# Reshaping a nanobody against a Burkholderiaceae helix-turn-helix transcriptional regulator

Target sequence: MKKTSNGSPVDQPAIPLLPSIGFSQWAQIAPFVPMGRETWRKLVRAGKAPQPTYFSKTCAAYRNSDILEYLADPLNYTADVVSGAVTEAA

Starting nanobody, numbered sequentially along the chain: QLQLVESGGGLVQAGGSLRLSCTASGSADLLGWFRQGPGKEREFVAVIETRDGGTYYVDSVKGRFTISRDNAKNTLYLQMNSLKSEDTAVYYCAAHVRGGHEFDYWGKGTRVTVSS

Modelled complex:
């Protein structure tokens, strides 16, 4: 529990915000979803979660607009195109 | 069919600035810059989403490089500030089209050399 008597500015660093545009990796998405990375990756492979964009073999990220769409209705989300494979970069 | 042409490379001293341009002859959902330094694999530098202007950068260039786009000219830019010797590379413009897994369209590249 954070004490408010510390004299720090009243901001909420423990409540992260996902930007509405741009890209995020799993670490930035994780606070917003009730699952671990392996469960998330299963949903991605099944087309039930947003698909990552691969910038290179070792660098991938998810579009924030797709993540926000998923978060608006997770149980009914389906991806438009599904590769079926998710590399370790995602 | 999508064609990409880079320009703006050259020799610059460390700490200097350079702006790269890339003209595109078609539509893409992402436009990006990649680079290949001497003896290294090609690496991602920056990307911009054409629909909403969202960007993403590799950590090593954050705060120094800015990707931007001029919709009217269908031109992608990379403003490179505070250049370092490790930024020496051939820089490639690339495009990702909807439904693709990777960037499939590439320019021929423009060389940037940063001297100390």
């Amino acid at each position: 529990m954070k004490k408010t008597s510390n004299g720090s500015p009243v901001d909420q660093p423990a409540i992260p915000l996902l930007p509405s545009i741009g890209f995020s990796q799993w670490a930035q998405i994780a606070p917003f979803v009730p699952m671990g990375r392996e469960t998330w990756r299963k949903l991605v492979r099944a087309g039930k979660a947003p698909q990552p964009t691969y910038f290179s073999k070792t660098c991938a990220a998810y579009r924030n607009s797709d993540i926000l769409e998923y978060l608006a209705d997770p149980l009914n989300y389906t991806a438009d195109v599904v590769s079926g494979a998710v590399t370790e970069a995602a | 069919q999508l064609q990409l042409v880079e320009s703006g490379g050259g020799l610059v001293q460390a700490g200097g600035s350079l702006r790269l341009s890339c003209t595109a002859s078609g539509s893409a959902d992402l436009l990006g810059w990649f680079r290949q330094g001497p003896g290294k694999e090609r690496e991602f530098v920056a990307v911009i989403e054409t629909r909403d202007g969202g960007t993403y950068y590799v950590d090593s260039v954050k705060g120094r490089f800015t990707i931007s786009r001029d919709n009217a000219k269908n031109t992608l830019y990379l403003q490179m500030n505070s250049l370092k010797s490790e930024d020496t590379a051939v820089y490639y413009c690339a495009a990702h089209v909807r439904g693709g897994h990777e960037f499939d369209y590439w320019g021929k590249g423009t060389r940037v050399t940063v001297s100390s």

All structures and binding outcomes here are computed predictions, not measurements.

## Around target Phe23, Phe55 and Arg63

The first design changes binder Gly54 to Ala and Phe103 to Thr. The glycine grazes target Ile21, Gly22 and Phe23, while Phe103 rests on target Phe55. Carrying both substitutions, the binder forms a far weaker predicted interaction than the starting sequence, our baseline. No reliable pose emerges. Lost aromatic packing or crowding at position 54 could be responsible.

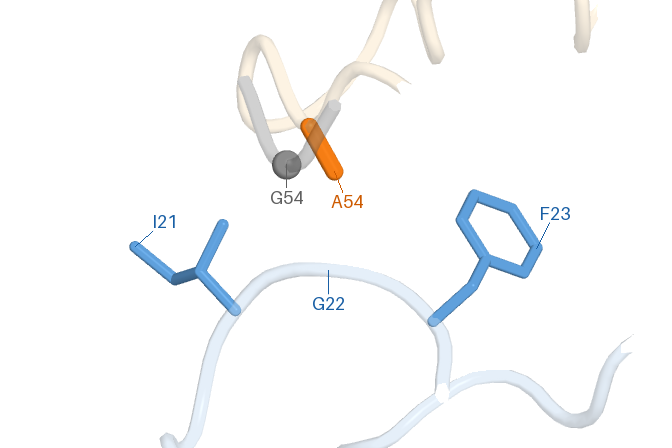
Binder Gly54 to Ala, with the old residue gray, the new orange, and target Ile21, Gly22 and Phe23 blue. Throughout, dashed lines are the polar contacts of just the one model drawn; the discussion ignores those that don't recur across predictions.

Binder Tyr56 lies against target Phe23, Gln25 and Phe55, and hydrogen-bonds to Gln25. If Tyr56 to Val is introduced, binding is expected to weaken. Valine keeps both phenylalanine contacts but loses Gln25. It is probably too short for this site, and contacts gained elsewhere do not compensate.

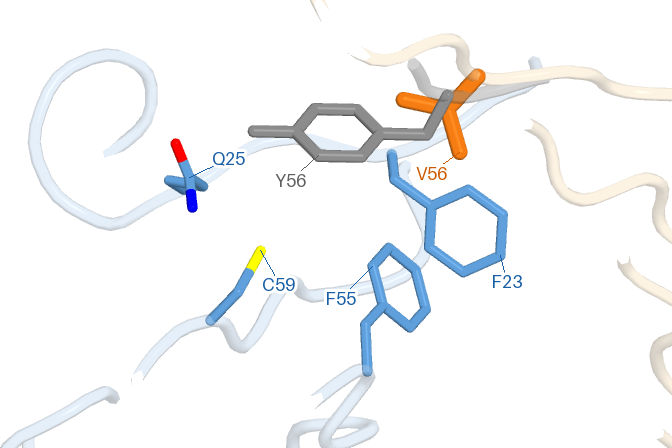
Binder Tyr56 to Val, beside target Phe23, Gln25 and Phe55.

Next come Glu49 to Asp and His101 to Ser. Glu49 forms a salt bridge with target Arg63, and His101 touches target Ser83. For this binder, predicted association is favored over the baseline. Asp49 keeps the bridge, while Ser101 settles against target Tyr54 with a backbone-to-backbone hydrogen bond. The smaller serine may let the backbones approach, though either substitution could supply the gain. Both enter the baseline.

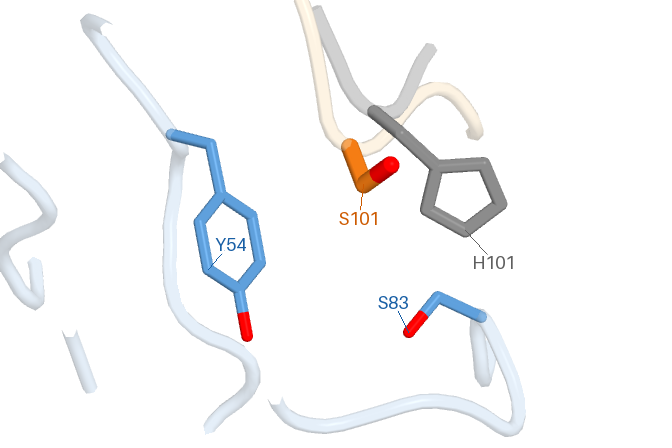
Binder His101 to Ser, beside target Tyr54 and Ser83.

Binder Asp52 sits against target Ile21, and Tyr56 still meets target Phe23, Gln25 and Phe55. If we change Asp52 to Thr and Tyr56 to Arg, we see roughly steady predicted binding, so the baseline stays. Threonine preserves the Ile21 contact, but arginine keeps only Phe23. Binder Asp49 loses its salt bridge while binder Arg98 gains one with target Asp66, so the changes may offset each other.

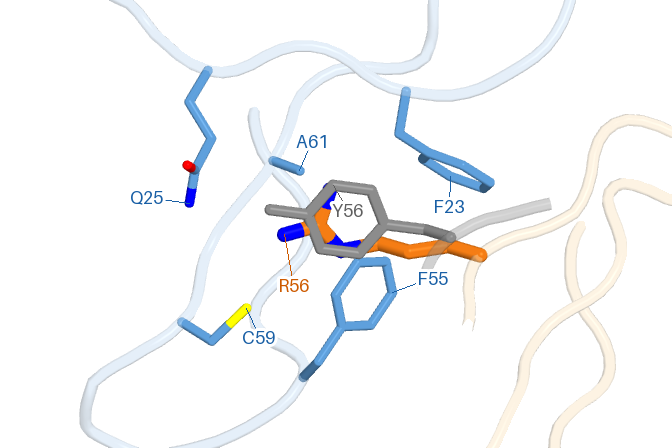
Binder Tyr56 to Arg, beside target Phe23, Gln25 and Phe55.

Another design pairs Gly54 to His, at the edge of target residues 21 to 23, with Tyr56 to Glu, replacing the ring that meets target Phe23, Gln25 and Phe55. Against the baseline, it loses on predicted affinity. The binder shifts, with His54 on target Gly22 and Glu56 retaining only Phe23. A carboxylate probably suits this aromatic patch poorly, although the histidine may share the blame.

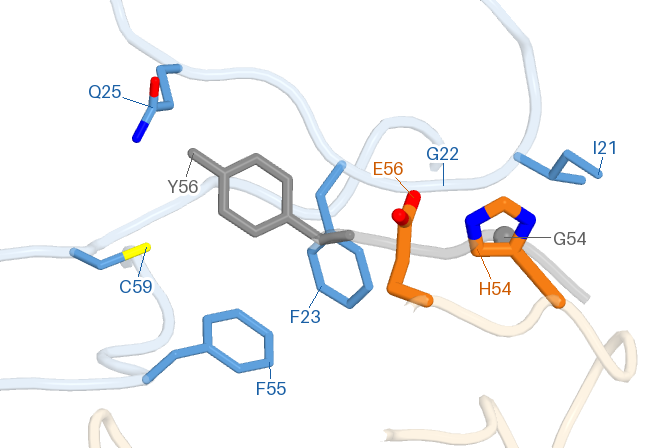
Binder Gly54 to His and Tyr56 to Glu, near target Gly22, Phe23, Gln25 and Phe55.

Binder Val47 nestles against target Phe23 and Phe55. So here is the prediction for Val47 to Trp: it binds far worse. The binder has no dependable placement, which suggests that the bulky indole cannot fit where valine does.

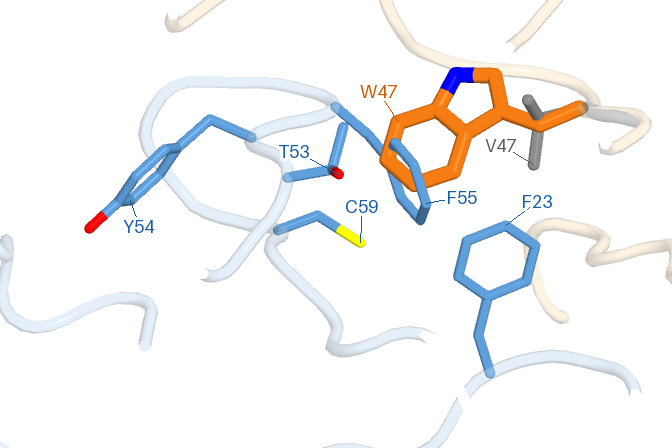
Binder Val47 to Trp, overlaid on the baseline pose near target Phe23, Thr53 and Phe55.

## Along the target strand from Thr53 to Phe55

Phe103 to Leu replaces a binder ring that leans on target Phe55. Carrying it, the binder forms a weaker modelled interaction than the baseline. Leucine hardly reaches Phe55, and other packing against target Thr53 and Phe23 is lost. Hydrophobic character alone apparently does not replace the ring's reach.

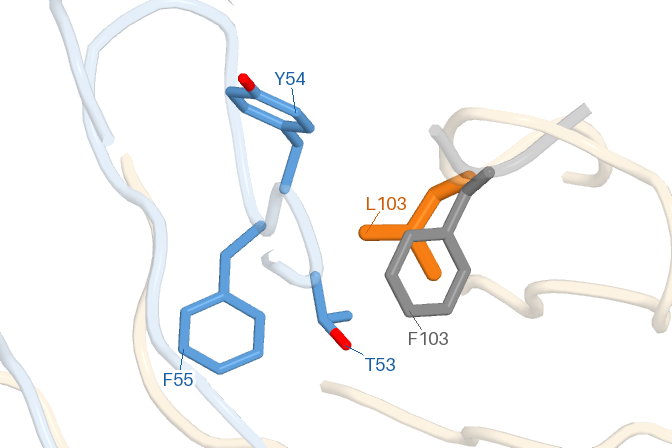
Binder Phe103 to Leu, beside target Thr53, Tyr54 and Phe55.

Binder Asp52 contacts target Ile21, and His96 contacts target Thr53. If Asp52 to Gly and His96 to Arg are introduced, binding is predicted to weaken sharply. Both new residues merely brush the target. Binder Leu30 also loses its packing, and Asp29 its salt bridge to target Arg63. These losses plausibly explain the drop, but this design cannot separate the two substitutions.

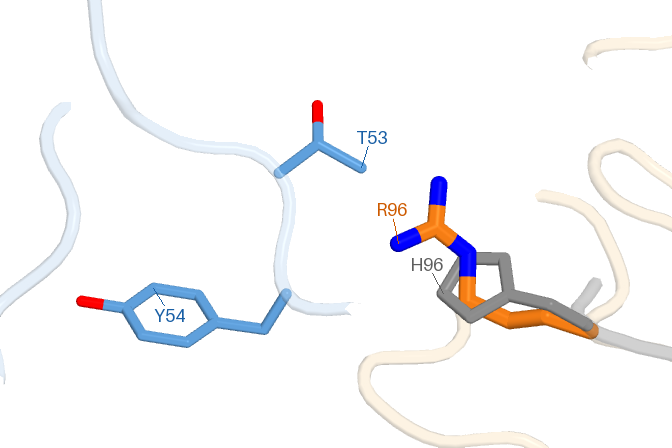
Binder His96 to Arg near target Thr53 and Tyr54, with the old binder overlaid on the new pose.

Binder Gly99 only skims target Val81. For the binder carrying Gly99 to Val, computed association is on par with the baseline, which stays. Valine makes glancing contact with target Arg63 and Val81, and binder Arg98 loses a salt bridge to target Asp80. The added side chain probably buries too little surface to matter.

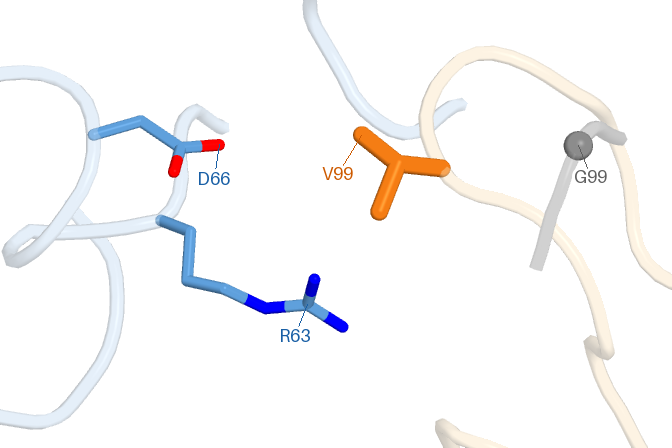
Binder Gly99 to Val near target Arg63 and Asp66, with the old binder overlaid on the new pose.

Binder Glu102 scarcely meets target Tyr54. If we change Glu102 to Tyr, we see tighter predicted binding. The new tyrosine lies against Tyr54, likely offering that ring a broader, less polar partner than glutamate does. Tyr102 joins the baseline.

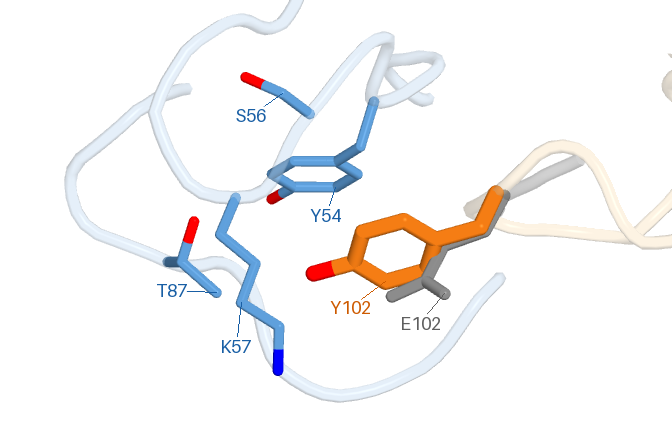
Binder Glu102 to Tyr, beside target Tyr54, Ser56 and Lys57.

The next design combines Tyr56 to Phe and Phe103 to Val. Both original rings touch target Phe55, and Tyr56 also meets target Phe23 and Gln25. Against the baseline, the variant roughly ties on predicted affinity and is not kept. Val103 nearly loses Phe55, but Phe56 extends its packing to target Cys59 and Ala61, and binder Tyr102 reaches target Ser56 and Lys57. These gains may balance the missing ring and the contacts lost by binder Asp29 and Leu30.

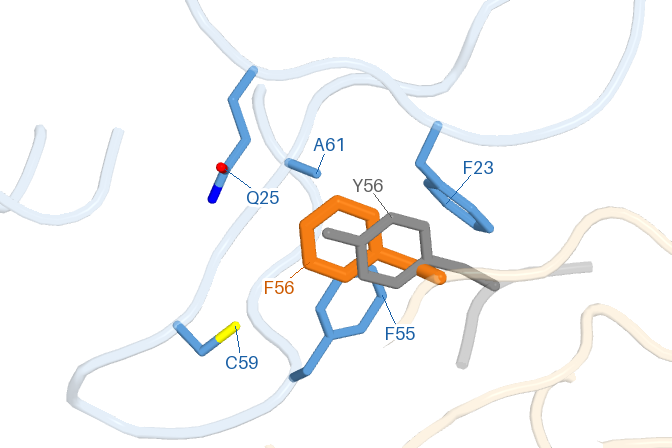
Binder Tyr56 to Phe, among target Phe23, Gln25, Phe55, Cys59 and Ala61.

## From the target's Ile21 loop to Thr53 and Arg63

Binder Gly54 lightly touches target Ile21, Gly22 and Phe23. Here is how Gly54 to Tyr fares: it is predicted to bind worse. The ring engages these residues, but the pose moves, and binder Val47, Asp49 and Tyr56 all come off target Phe23. Making room for it seems to cost more than it adds.

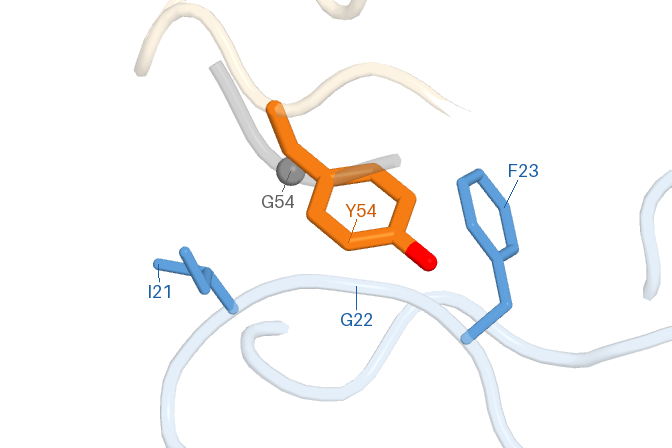
Binder Gly54 to Tyr, beside target Ile21, Gly22 and Phe23.

Binder His96 rests against target Thr53. Carrying His96 to Ile, the binder forms a stronger predicted interaction and becomes the baseline. Isoleucine only grazes Thr53, and binder Asp29 and Arg98 lose salt bridges, so the contacts do not readily explain the gain. Binder Ser101 does acquire a hydrogen bond to the backbone of target Pro52, perhaps reflecting a better-seated loop.

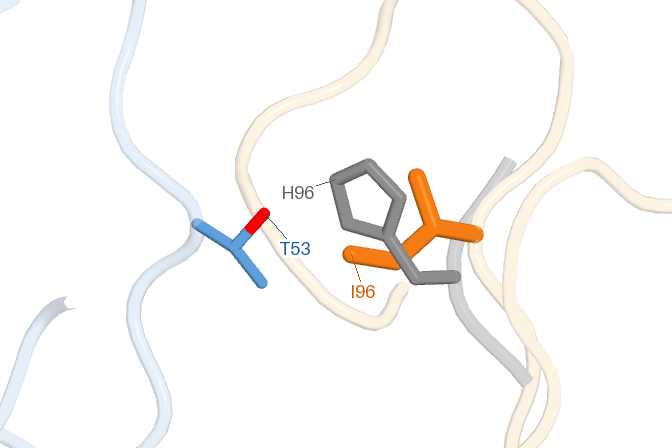
Binder His96 to Ile, beside target Thr53.

Binder Asp52 still leans on target Ile21. If Asp52 to Gly is introduced alone, binding is expected to weaken greatly. Glycine hardly reaches Ile21, and binder Phe103 leaves target Phe55, although salt bridges form elsewhere. A side chain here probably steadies the loop and the pose. This substitution could also account for the earlier drop alongside His96 to Arg.

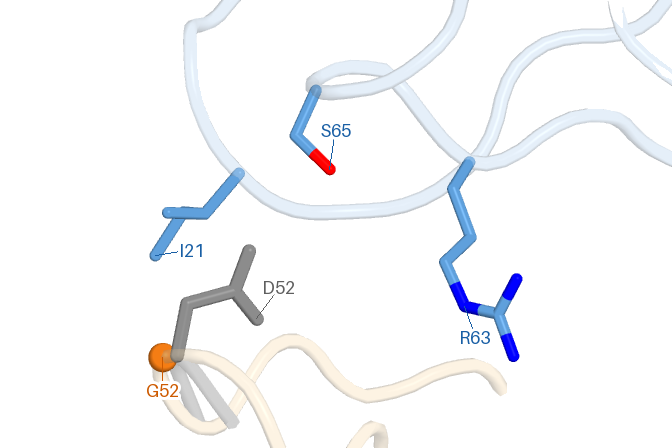
Binder Asp52 to Gly, near target Ile21, Arg63 and Ser65.

Now we pair Asp52 to Glu with Ser101 to Asp. Asp52 touches target Ile21, while Ser101 hydrogen-bonds to target Pro52 and Tyr54. For this binder, modelled association is strongly disfavored relative to the baseline. Glu52 trades Ile21 for a hydrogen bond to target Ser65. Asp101 keeps the backbone bond to Tyr54 and gains a bond to target Ser83, but loses the Pro52 bond and Tyr54 packing. Either trade could be costly.

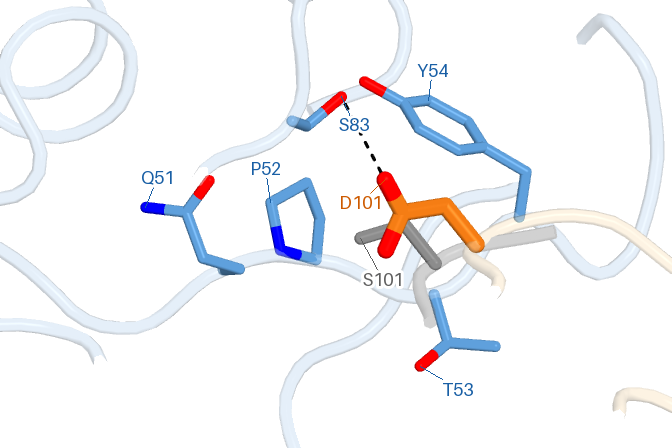
Binder Ser101 to Asp, near target Pro52, Tyr54 and Ser83.

Binder Asp49 touches target Phe23 and pairs with the charge of target Arg63. If we change Asp49 to Trp, we see much looser predicted binding. Tryptophan contacts both residues but cannot form the salt bridge, and binder Val47 loses Phe23. Lost charge and added bulk probably both contribute.

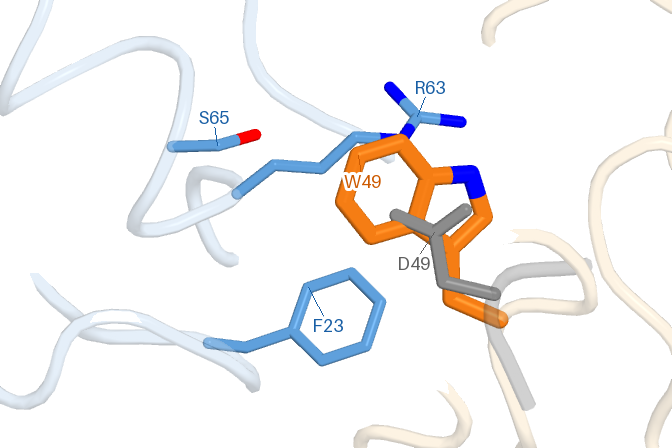
Binder Asp49 to Trp, beside target Phe23, Arg63 and Ser65.

## The whole interface

The best design carries Glu49 to Asp, His96 to Ile, His101 to Ser and Glu102 to Tyr, and is predicted to bind far better than the start.

Its sequence: QLQLVESGGGLVQAGGSLRLSCTASGSADLLGWFRQGPGKEREFVAVIDTRDGGTYYVDSVKGRFTISRDNAKNTLYLQMNSLKSEDTAVYYCAAIVRGGSYFDYWGKGTRVTVSS

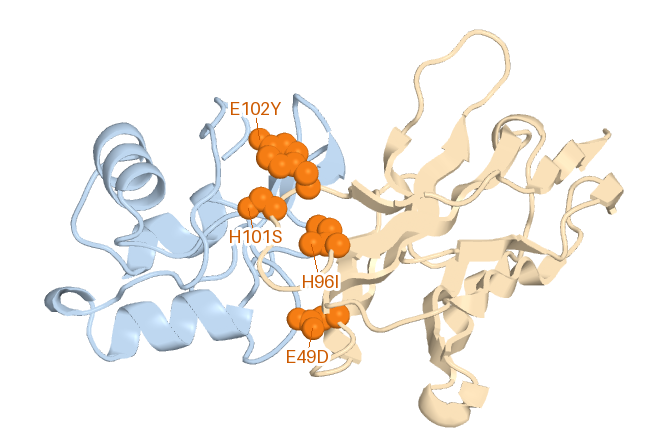
The final complex, with the target pale blue, the binder pale orange and the substituted side chains as orange spheres.

The predictions favor a hydrophobic cover over target Phe23 and Phe55, built from binder Leu30, Phe44, Val47, Tyr56 and Phe103. Position 47 does best compact. Rings are the safest choice at 56 and 103, although some paired substitutions tolerate their loss. At target Tyr54, the favored partners are a small, hydrogen-bonding Ser101 and an aromatic Tyr102, with isoleucine preferred to histidine at binder position 96.

They also favor an acidic residue at binder position 49 facing target Arg63, a short side chain at 52 that keeps contact with target Ile21, and glycine at 54. They argue against bulk at 47, 49 or 54, glycine at 52, and new contacts that pull the binder off the target's aromatic patch.